Student: What surface of the target does this binder cover? The target is a bacterial 2Fe-2S ferredoxin: MKAINITFTFQDGQPDQTHVAAEGESVLDVALNNNIQLQHNCGGVCGCSTCHVYIEQGENDLPEISDAEEDFIDRAENPRINSRLACQCVVQGGTSDLVVRIPPQHFLGH

The starting nanobody is: QVQLQESGGGLVQPGGSLRLSCAASGTILSDFVNGWYRQAPGKERELVASITANDGAFYAESVEGRFTISRDNVKNTLYLQMNSLKPEDTAMYYCRDNIYGSWGQGTQVTVSS

Folding the sequences together gives this model.
Amino acid sequence: MKAINITFTFQDGQPDQTHVAAEGESVLDVALNNNIQLQHNCGGVCGCSTCHVYIEQGENDLPEISDAEEDFIDRAENPRINSRLACQCVVQGGTSDLVVRIPPQHFLGH
Amino acid sequence: QVQLQESGGGLVQPGGSLRLSCAASGTILSDFVNGWYRQAPGKERELVASITANDGAFYAESVEGRFTISRDNVKNTLYLQMNSLKPEDTAMYYCRDNIYGSWGQGTQVTVSS
Repeated sequence: MKAINITFTFQDGQPDQTHVAAEGESVLDVALNNNIQLQHNCGGVCGCSTCHVYIEQGENDLPEISDAEEDFIDRAENPRINSRLACQCVVQGGTSDLVVRIPPQHFLGH
Repeated sequence: QVQLQESGGGLVQPGGSLRLSCAASGTILSDFVNGWYRQAPGKERELVASITANDGAFYAESVEGRFTISRDNVKNTLYLQMNSLKPEDTAMYYCRDNIYGSWGQGTQVTVSS
């Protein structure tokens, strides 16, 4: 199987969206390709917590979290045990369908 | 500032091979997901291959079995070994560091008979 579904739910109350993801794509790639607002680039200056999401379903099938990713998550707003950076969540062989919750999106330096 | 510099592109005949390199500074490639992307004229940029911090490698269907992504952690350099090249592989190839969302300037690969 080379494709799975990712269902995005939104903490700000937007309706759920389901999109197809191919092996090798990240959760961030799928979000951006489908026009989902997800902070992902602080120009290197504000690089902590970029693309922070919660994995509600399918977390065990994603690549293992690295120590460096955990350091970024520690700086995120409201980190939880199921927090990941969407850019690091690559769909791989054997990945089940994912449910991903998007936290409220705040632009830095507003 | 993250900087990514691709090299190794060129003109090659069908069936030939090339090895692309992406030297990185300002990030540690082994800590994060990285990837190679390509863009042919008039087309959107597409994922070619990605490698995870745990060395999991993933490939677009069109290149699987022909291309190999790898990383040299000492040199902080990402590689793409491209074998059995086809005219359809002609594109500008970019490396990307996913944690910062940085792109290189690209290296042109041209496969012509």

Tutor: The site combines loops around Glu23, Pro63 and Gln92 with helical residues such as Asp29, Phe72 and Gln88. Both chains are numbered sequentially, without an antibody scheme. All structures and outcomes here are computed, not measured. The starting nanobody has no reliable placement.

Student: What happens with aspartate in place of Ser50 and asparagine in place of Phe58, in the binder's CDR2, plus glutamate in place of Tyr100 in CDR3?

Tutor: Predicted binding is reduced. Neither design docks convincingly, so contacts cannot explain why.

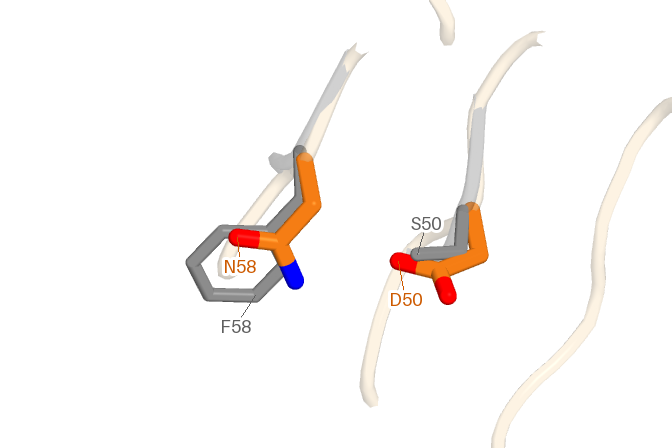
Asparagine in place of Phe58 and aspartate in place of Ser50, old binder overlaid on the new pose, with old side chains gray, new ones orange and no target residues (otherwise blue) near enough to draw. In every panel, a dashed line is a polar contact in that particular model; only those that persist from model to model count as bonds in the text.

Student: And leucine in place of Phe32 in CDR1, with glycine in place of Arg96 and asparagine in place of Tyr100 in CDR3?

Tutor: This mutant underperforms in silico. All the side chains shrink, but its placement is too uncertain to interpret.

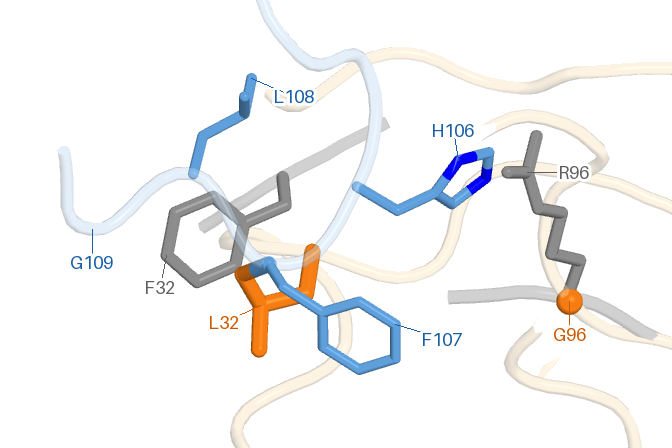
Leucine in place of Phe32 and glycine in place of Arg96, old binder overlaid on the new pose, near target His106, Phe107, Leu108 and Gly109.

Student: What about phenylalanine in place of Ile99, in CDR3?

Tutor: A large predicted gain makes this the current lead. A credible pose appears, with the ring against the target's Phe72 and Leu85, plausibly covering those greasy side chains.

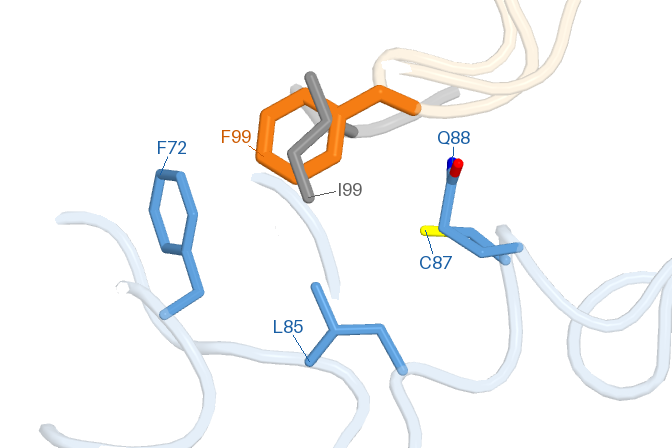
Phenylalanine in place of Ile99, with target Phe72, Leu85, Cys87 and Gln88.

Student: Suppose it gets tryptophan in place of Phe32 and histidine in place of Asn98, in CDR3?

Tutor: The modelled interaction gets stronger, and both swaps carry forward. Phe32 meets target Ala68 and Gln88; the broader tryptophan also reaches Glu69 and Phe72. His98 settles against target Val90, which asparagine only grazes. Either swap could be responsible.

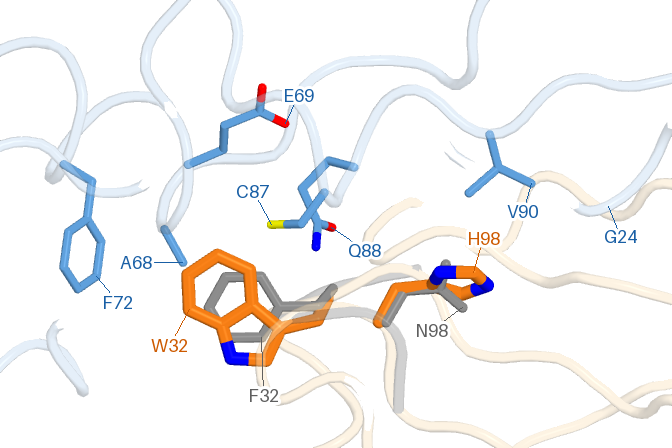
Tryptophan in place of Phe32 and histidine in place of Asn98, with target Ala68, Glu69, Phe72, Gln88 and Val90.

Student: How about lysine in place of Ala53, in CDR2, and lysine in place of Arg96?

Tutor: The predicted loss is large, and the pose becomes unreliable. In the current lead, Ala53 brushes target Ser66 and Arg96 forms a salt bridge with target Asp29. Lysine keeps the charge but lacks arginine's forked tip, though the added length at 53 might equally be the problem.

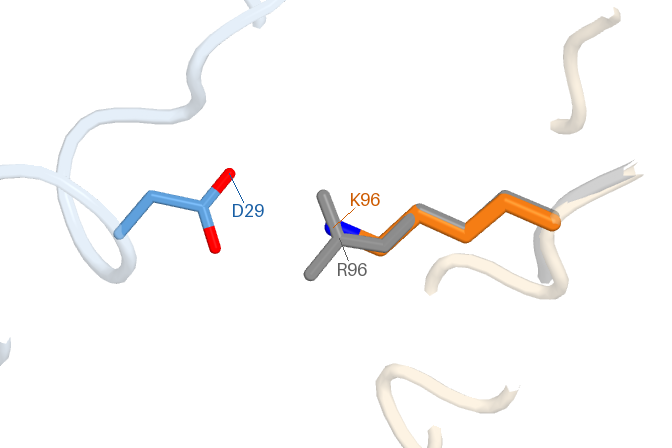
Lysine in place of Arg96, overlaid on the earlier pose, with target Asp29.

Student: And serine in place of Asn54, in CDR2, with glycine in place of Arg96?

Tutor: Predicted binding is greatly reduced, with no dependable pose. Asn54 rests on target Glu64 and hydrogen-bonds to Ile65's backbone. Serine may be too short for that, and glycine cannot form the salt bridge.

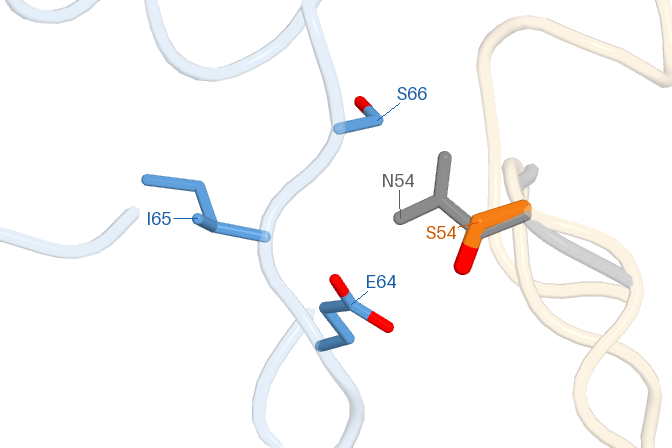
Serine in place of Asn54, overlaid on the earlier pose, with target Glu64, Ile65 and Ser66.

Student: What of leucine in place of Asp31 and isoleucine in place of Trp32, in CDR1, plus arginine in place of Tyr100?

Tutor: The modelled interaction gets much weaker. Position 31 loses its backbone hydrogen bond to target Ser66, and Ile32 keeps only Gln88 of tryptophan's partners. Position 100 stays marginal, while binder Thr52 leaves target Pro63. The missing ring is a plausible cause, though not isolated.

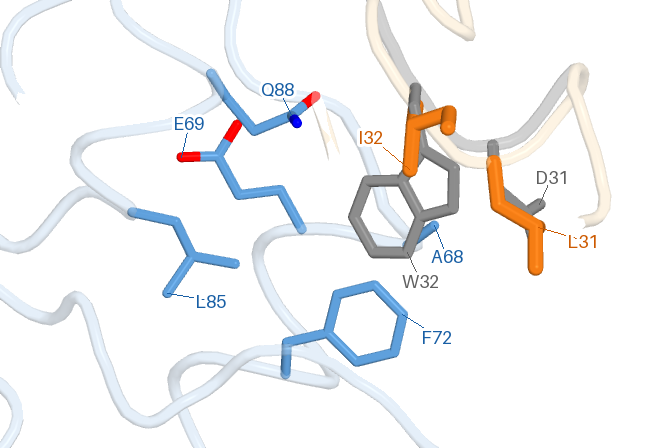
Isoleucine in place of Trp32 and leucine in place of Asp31, with target Ala68, Glu69, Phe72 and Gln88.

Student: Now valine in place of Ser50 and aspartate in place of Thr52, in CDR2, with aspartate in place of Tyr100?

Tutor: Predicted binding is essentially unchanged, so the current lead stays. Valine cannot make serine's hydrogen bond to target Gln92. Asp52 trades contact with Pro63 for a hydrogen bond to Glu64's backbone, but sits near that target residue's like charge. Binder Asn54 loses its bond to Ile65, and position 100 remains peripheral. These effects may offset each other.

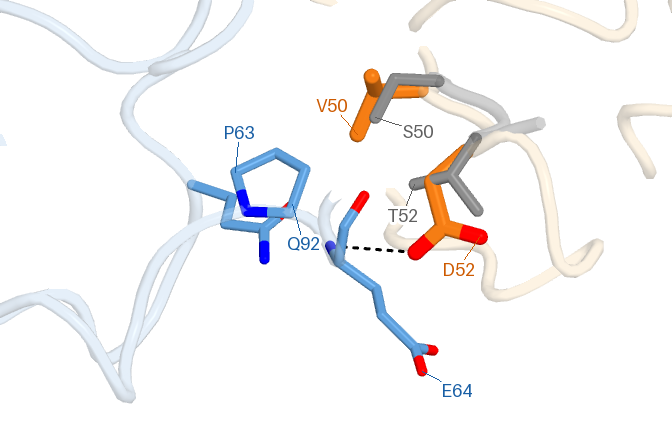
Aspartate in place of Thr52 and valine in place of Ser50, with target Pro63, Glu64 and Gln92.

Student: What does serine in place of Val33, in CDR1, do?

Tutor: It is predicted to be harmful. The backbone hydrogen bond to target Gln88 survives, but valine's packing there goes. Binder Thr52 also leaves Pro63, although Trp32 gains target Leu85. Serine probably fills too little space.

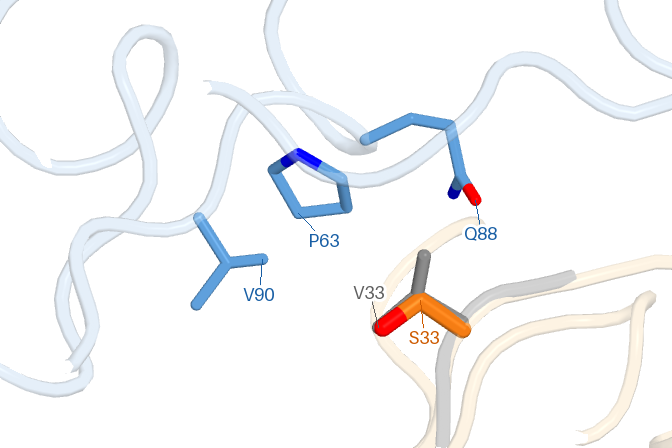
Serine in place of Val33, with target Pro63, Gln88 and Val90.

Student: And glutamine in place of Ala53?

Tutor: The result is a predicted loss. Glutamine sits more fully against target Ser66, yet neighbouring Asn54 loses its bond to Ile65's backbone. A longer side chain may displace the loop.

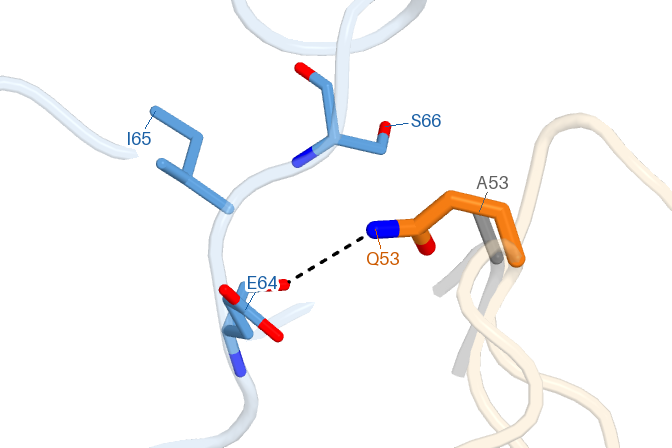
Glutamine in place of Ala53, with target Glu64, Ile65 and Ser66.

Student: What about tyrosine in place of Val33, tyrosine in place of Phe58 and isoleucine in place of Phe99?

Tutor: This mutant outperforms in silico and becomes the current lead. Tyr33 keeps the backbone bond to target Gln88, lies against Pro63, Val90 and Gln92, and hydrogen-bonds to Gln92. Tyr58 retains phenylalanine's contacts with target Glu23, Gln92 and Gly93, adding hydrogen bonds to Glu23 and Gly93's backbone. Ile99 gives up target Phe72, and binder Thr52 leaves Pro63. The tyrosines may outweigh those losses, but their shares are unknown.

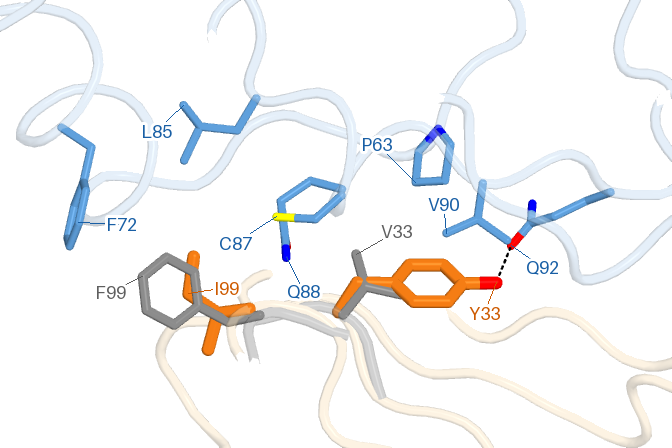
Tyrosine in place of Val33 and isoleucine in place of Phe99, with target Pro63, Phe72, Leu85, Gln88, Val90 and Gln92.

Student: How does leucine in place of Tyr33 fare?

Tutor: Predicted binding is sharply reduced. Leucine still meets target Pro63 and Val90 but loses Gln92 entirely. Binder Asp31 also loses Ser66 and Ala68, and Asn54 its bond to Ile65. Greasy bulk alone seems insufficient here.

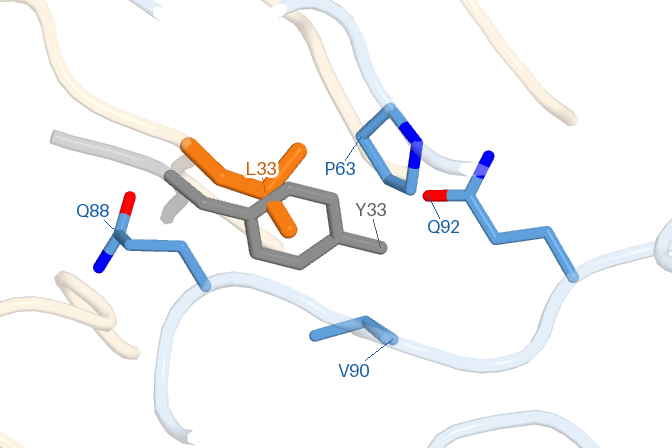
Leucine in place of Tyr33, with target Pro63, Gln88, Val90 and Gln92.

Student: And histidine in place of Tyr33, with leucine in place of Ile99?

Tutor: It underperforms badly in silico, and its placement is uncertain. Histidine may fall short of tyrosine's reach to target Gln92. Ile99 only skims target Leu85, Cys87 and Gln88, but that swap could also contribute.

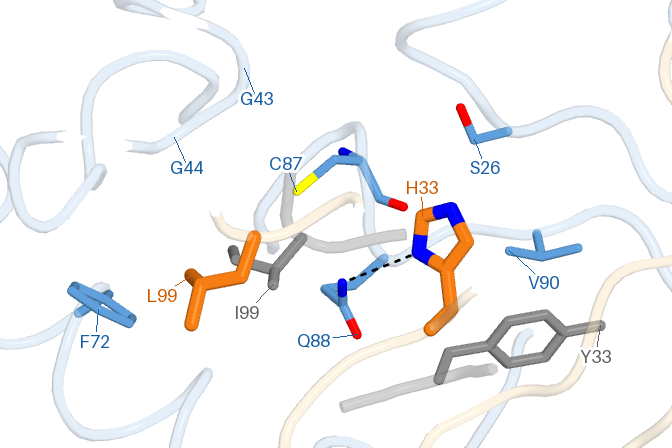
Histidine in place of Tyr33 and leucine in place of Ile99, with target residues including Phe72, Cys87, Gln88 and Val90.

Student: What about leucine in place of Asp31 and tryptophan in place of His98?

Tutor: Together they bring a large predicted loss. Position 31 keeps target Ser66 and Ala68, and 98 keeps Val90. Binder Tyr33 stops packing against Gln92, but the contacts hardly explain so steep a drop.

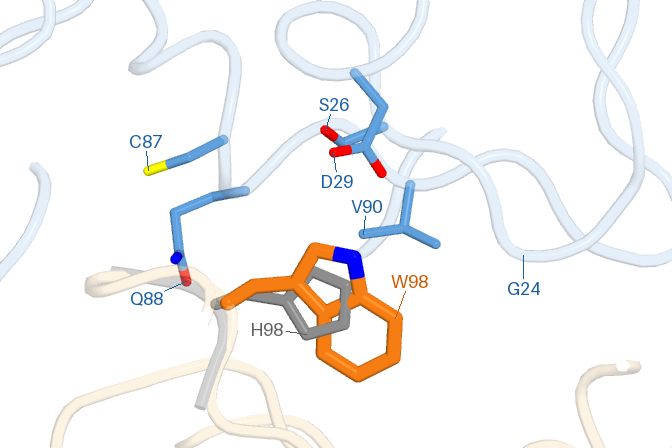
Tryptophan in place of His98, with target Gly24, Ser26, Asp29, Cys87, Gln88 and Val90.

Student: Then glutamine in place of Asp31 and tryptophan in place of Tyr33?

Tutor: The modelled interaction gets weaker. Gln31 keeps aspartate's contacts, and binder Ile99 gains target Cys48. Trp33 still hydrogen-bonds to target Gln92 but no longer lies snugly against it. Ring shape may matter, or the charge removed at 31.

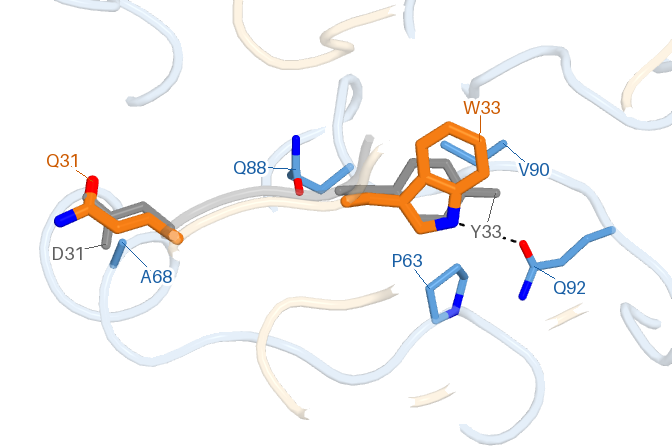
Tryptophan in place of Tyr33 and glutamine in place of Asp31, with target Pro63, Ala68, Gln88, Val90 and Gln92.

Student: What does histidine in place of Ser50 do?

Tutor: It is predicted to be very harmful. Histidine keeps the hydrogen bond to target Gln92 and adds packing, but binder Tyr33 loses its hold on that residue. The larger side chain apparently crowds out its neighbour.

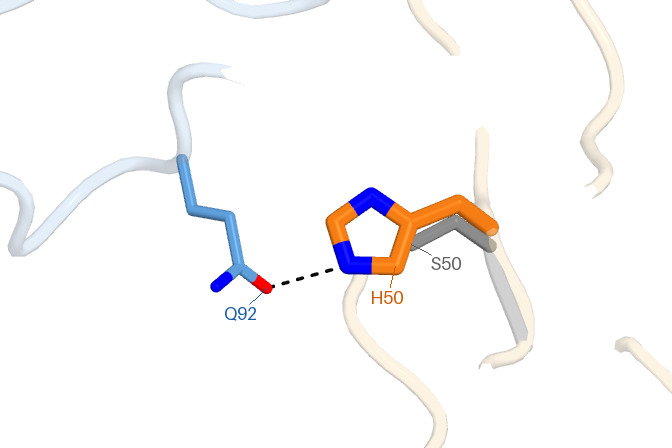
Histidine in place of Ser50, with target Gln92.

Student: And tyrosine in place of Trp32?

Tutor: Predicted binding is reduced. Tyrosine keeps target Ala68, Phe72 and Gln88 but misses Glu69. Binder Ile99 gains Phe72, while Asn54 loses its bond to Ile65. Tryptophan's wider ring probably covers this patch better.

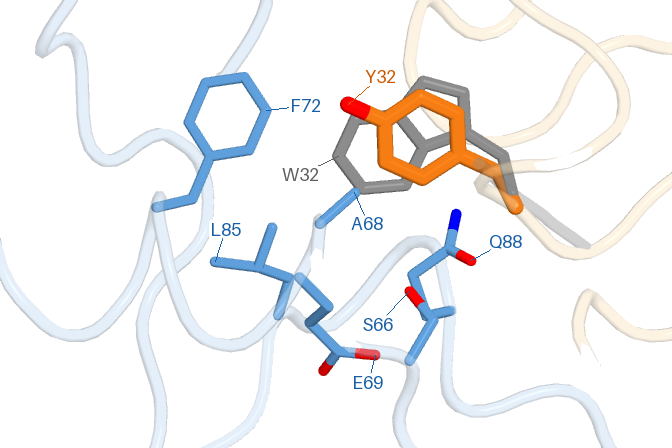
Tyrosine in place of Trp32, with target Ala68, Glu69, Phe72 and Gln88.

Student: How about methionine in place of Tyr33 and lysine in place of Tyr58?

Tutor: The modelled interaction gets far weaker. Methionine lies against target Pro63, Gln88 and Val90 but misses Gln92. Lysine keeps only Gln92, with no salt bridge to Glu23 despite their opposite charges. Binder Asn54 again loses its bond to Ile65. Flexible chains seem poor substitutes for these rings, though the swaps cannot be separated.

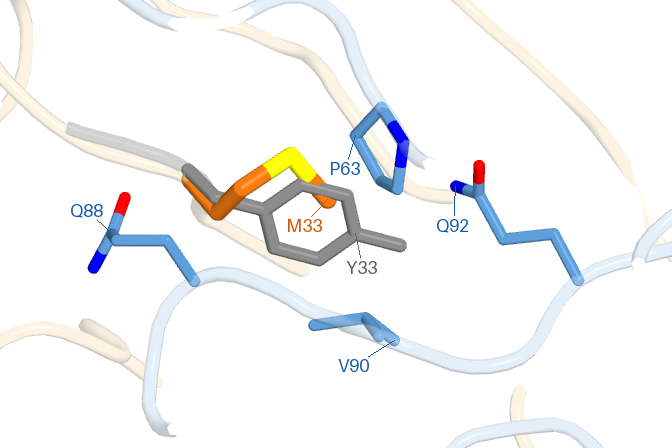
Methionine in place of Tyr33, with target Pro63, Gln88, Val90 and Gln92.

Student: Which design comes out best?

Tutor: The current lead, with Trp32, Tyr33, Tyr58 and His98, and position 99 back to isoleucine. It has a well-defined modelled interface and far outperforms the start in silico: QVQLQESGGGLVQPGGSLRLSCAASGTILSDWYNGWYRQAPGKERELVASITANDGAYYAESVEGRFTISRDNVKNTLYLQMNSLKPEDTAMYYCRDHIYGSWGQGTQVTVSS

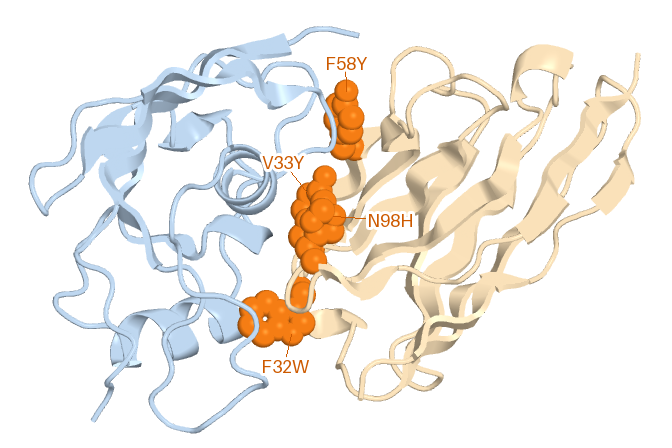
The final complex, target pale blue and binder pale orange, with side chains that differ from the start as orange spheres.

Student: So what does this target want from a binder?

Tutor: The predictions favor aromatic rings supported by hydrogen bonds: tryptophan at binder position 32 across target Ala68, Glu69, Phe72 and Gln88; tyrosine at 33 over Pro63, Val90 and Gln92; and tyrosine at 58 beside Glu23 and Gly93.

Around these, binder Asp31 meets Ser66 and Ala68, Asn54 bonds to Glu64 and Ile65, Arg96 pairs with Asp29, and His98 covers Val90, although no swap isolates their contributions. Framework residues Tyr37 and Leu47 meet target Gly24. Phenylalanine at 99 helps early but is dispensable in the final combination.

The predictions favor keeping 50 and 53 small, and avoiding smaller side chains at 32 or any at 33 that miss Gln92. Above all, they disfavor extra bulk that gains a local contact while costing a neighbour its hydrogen bond.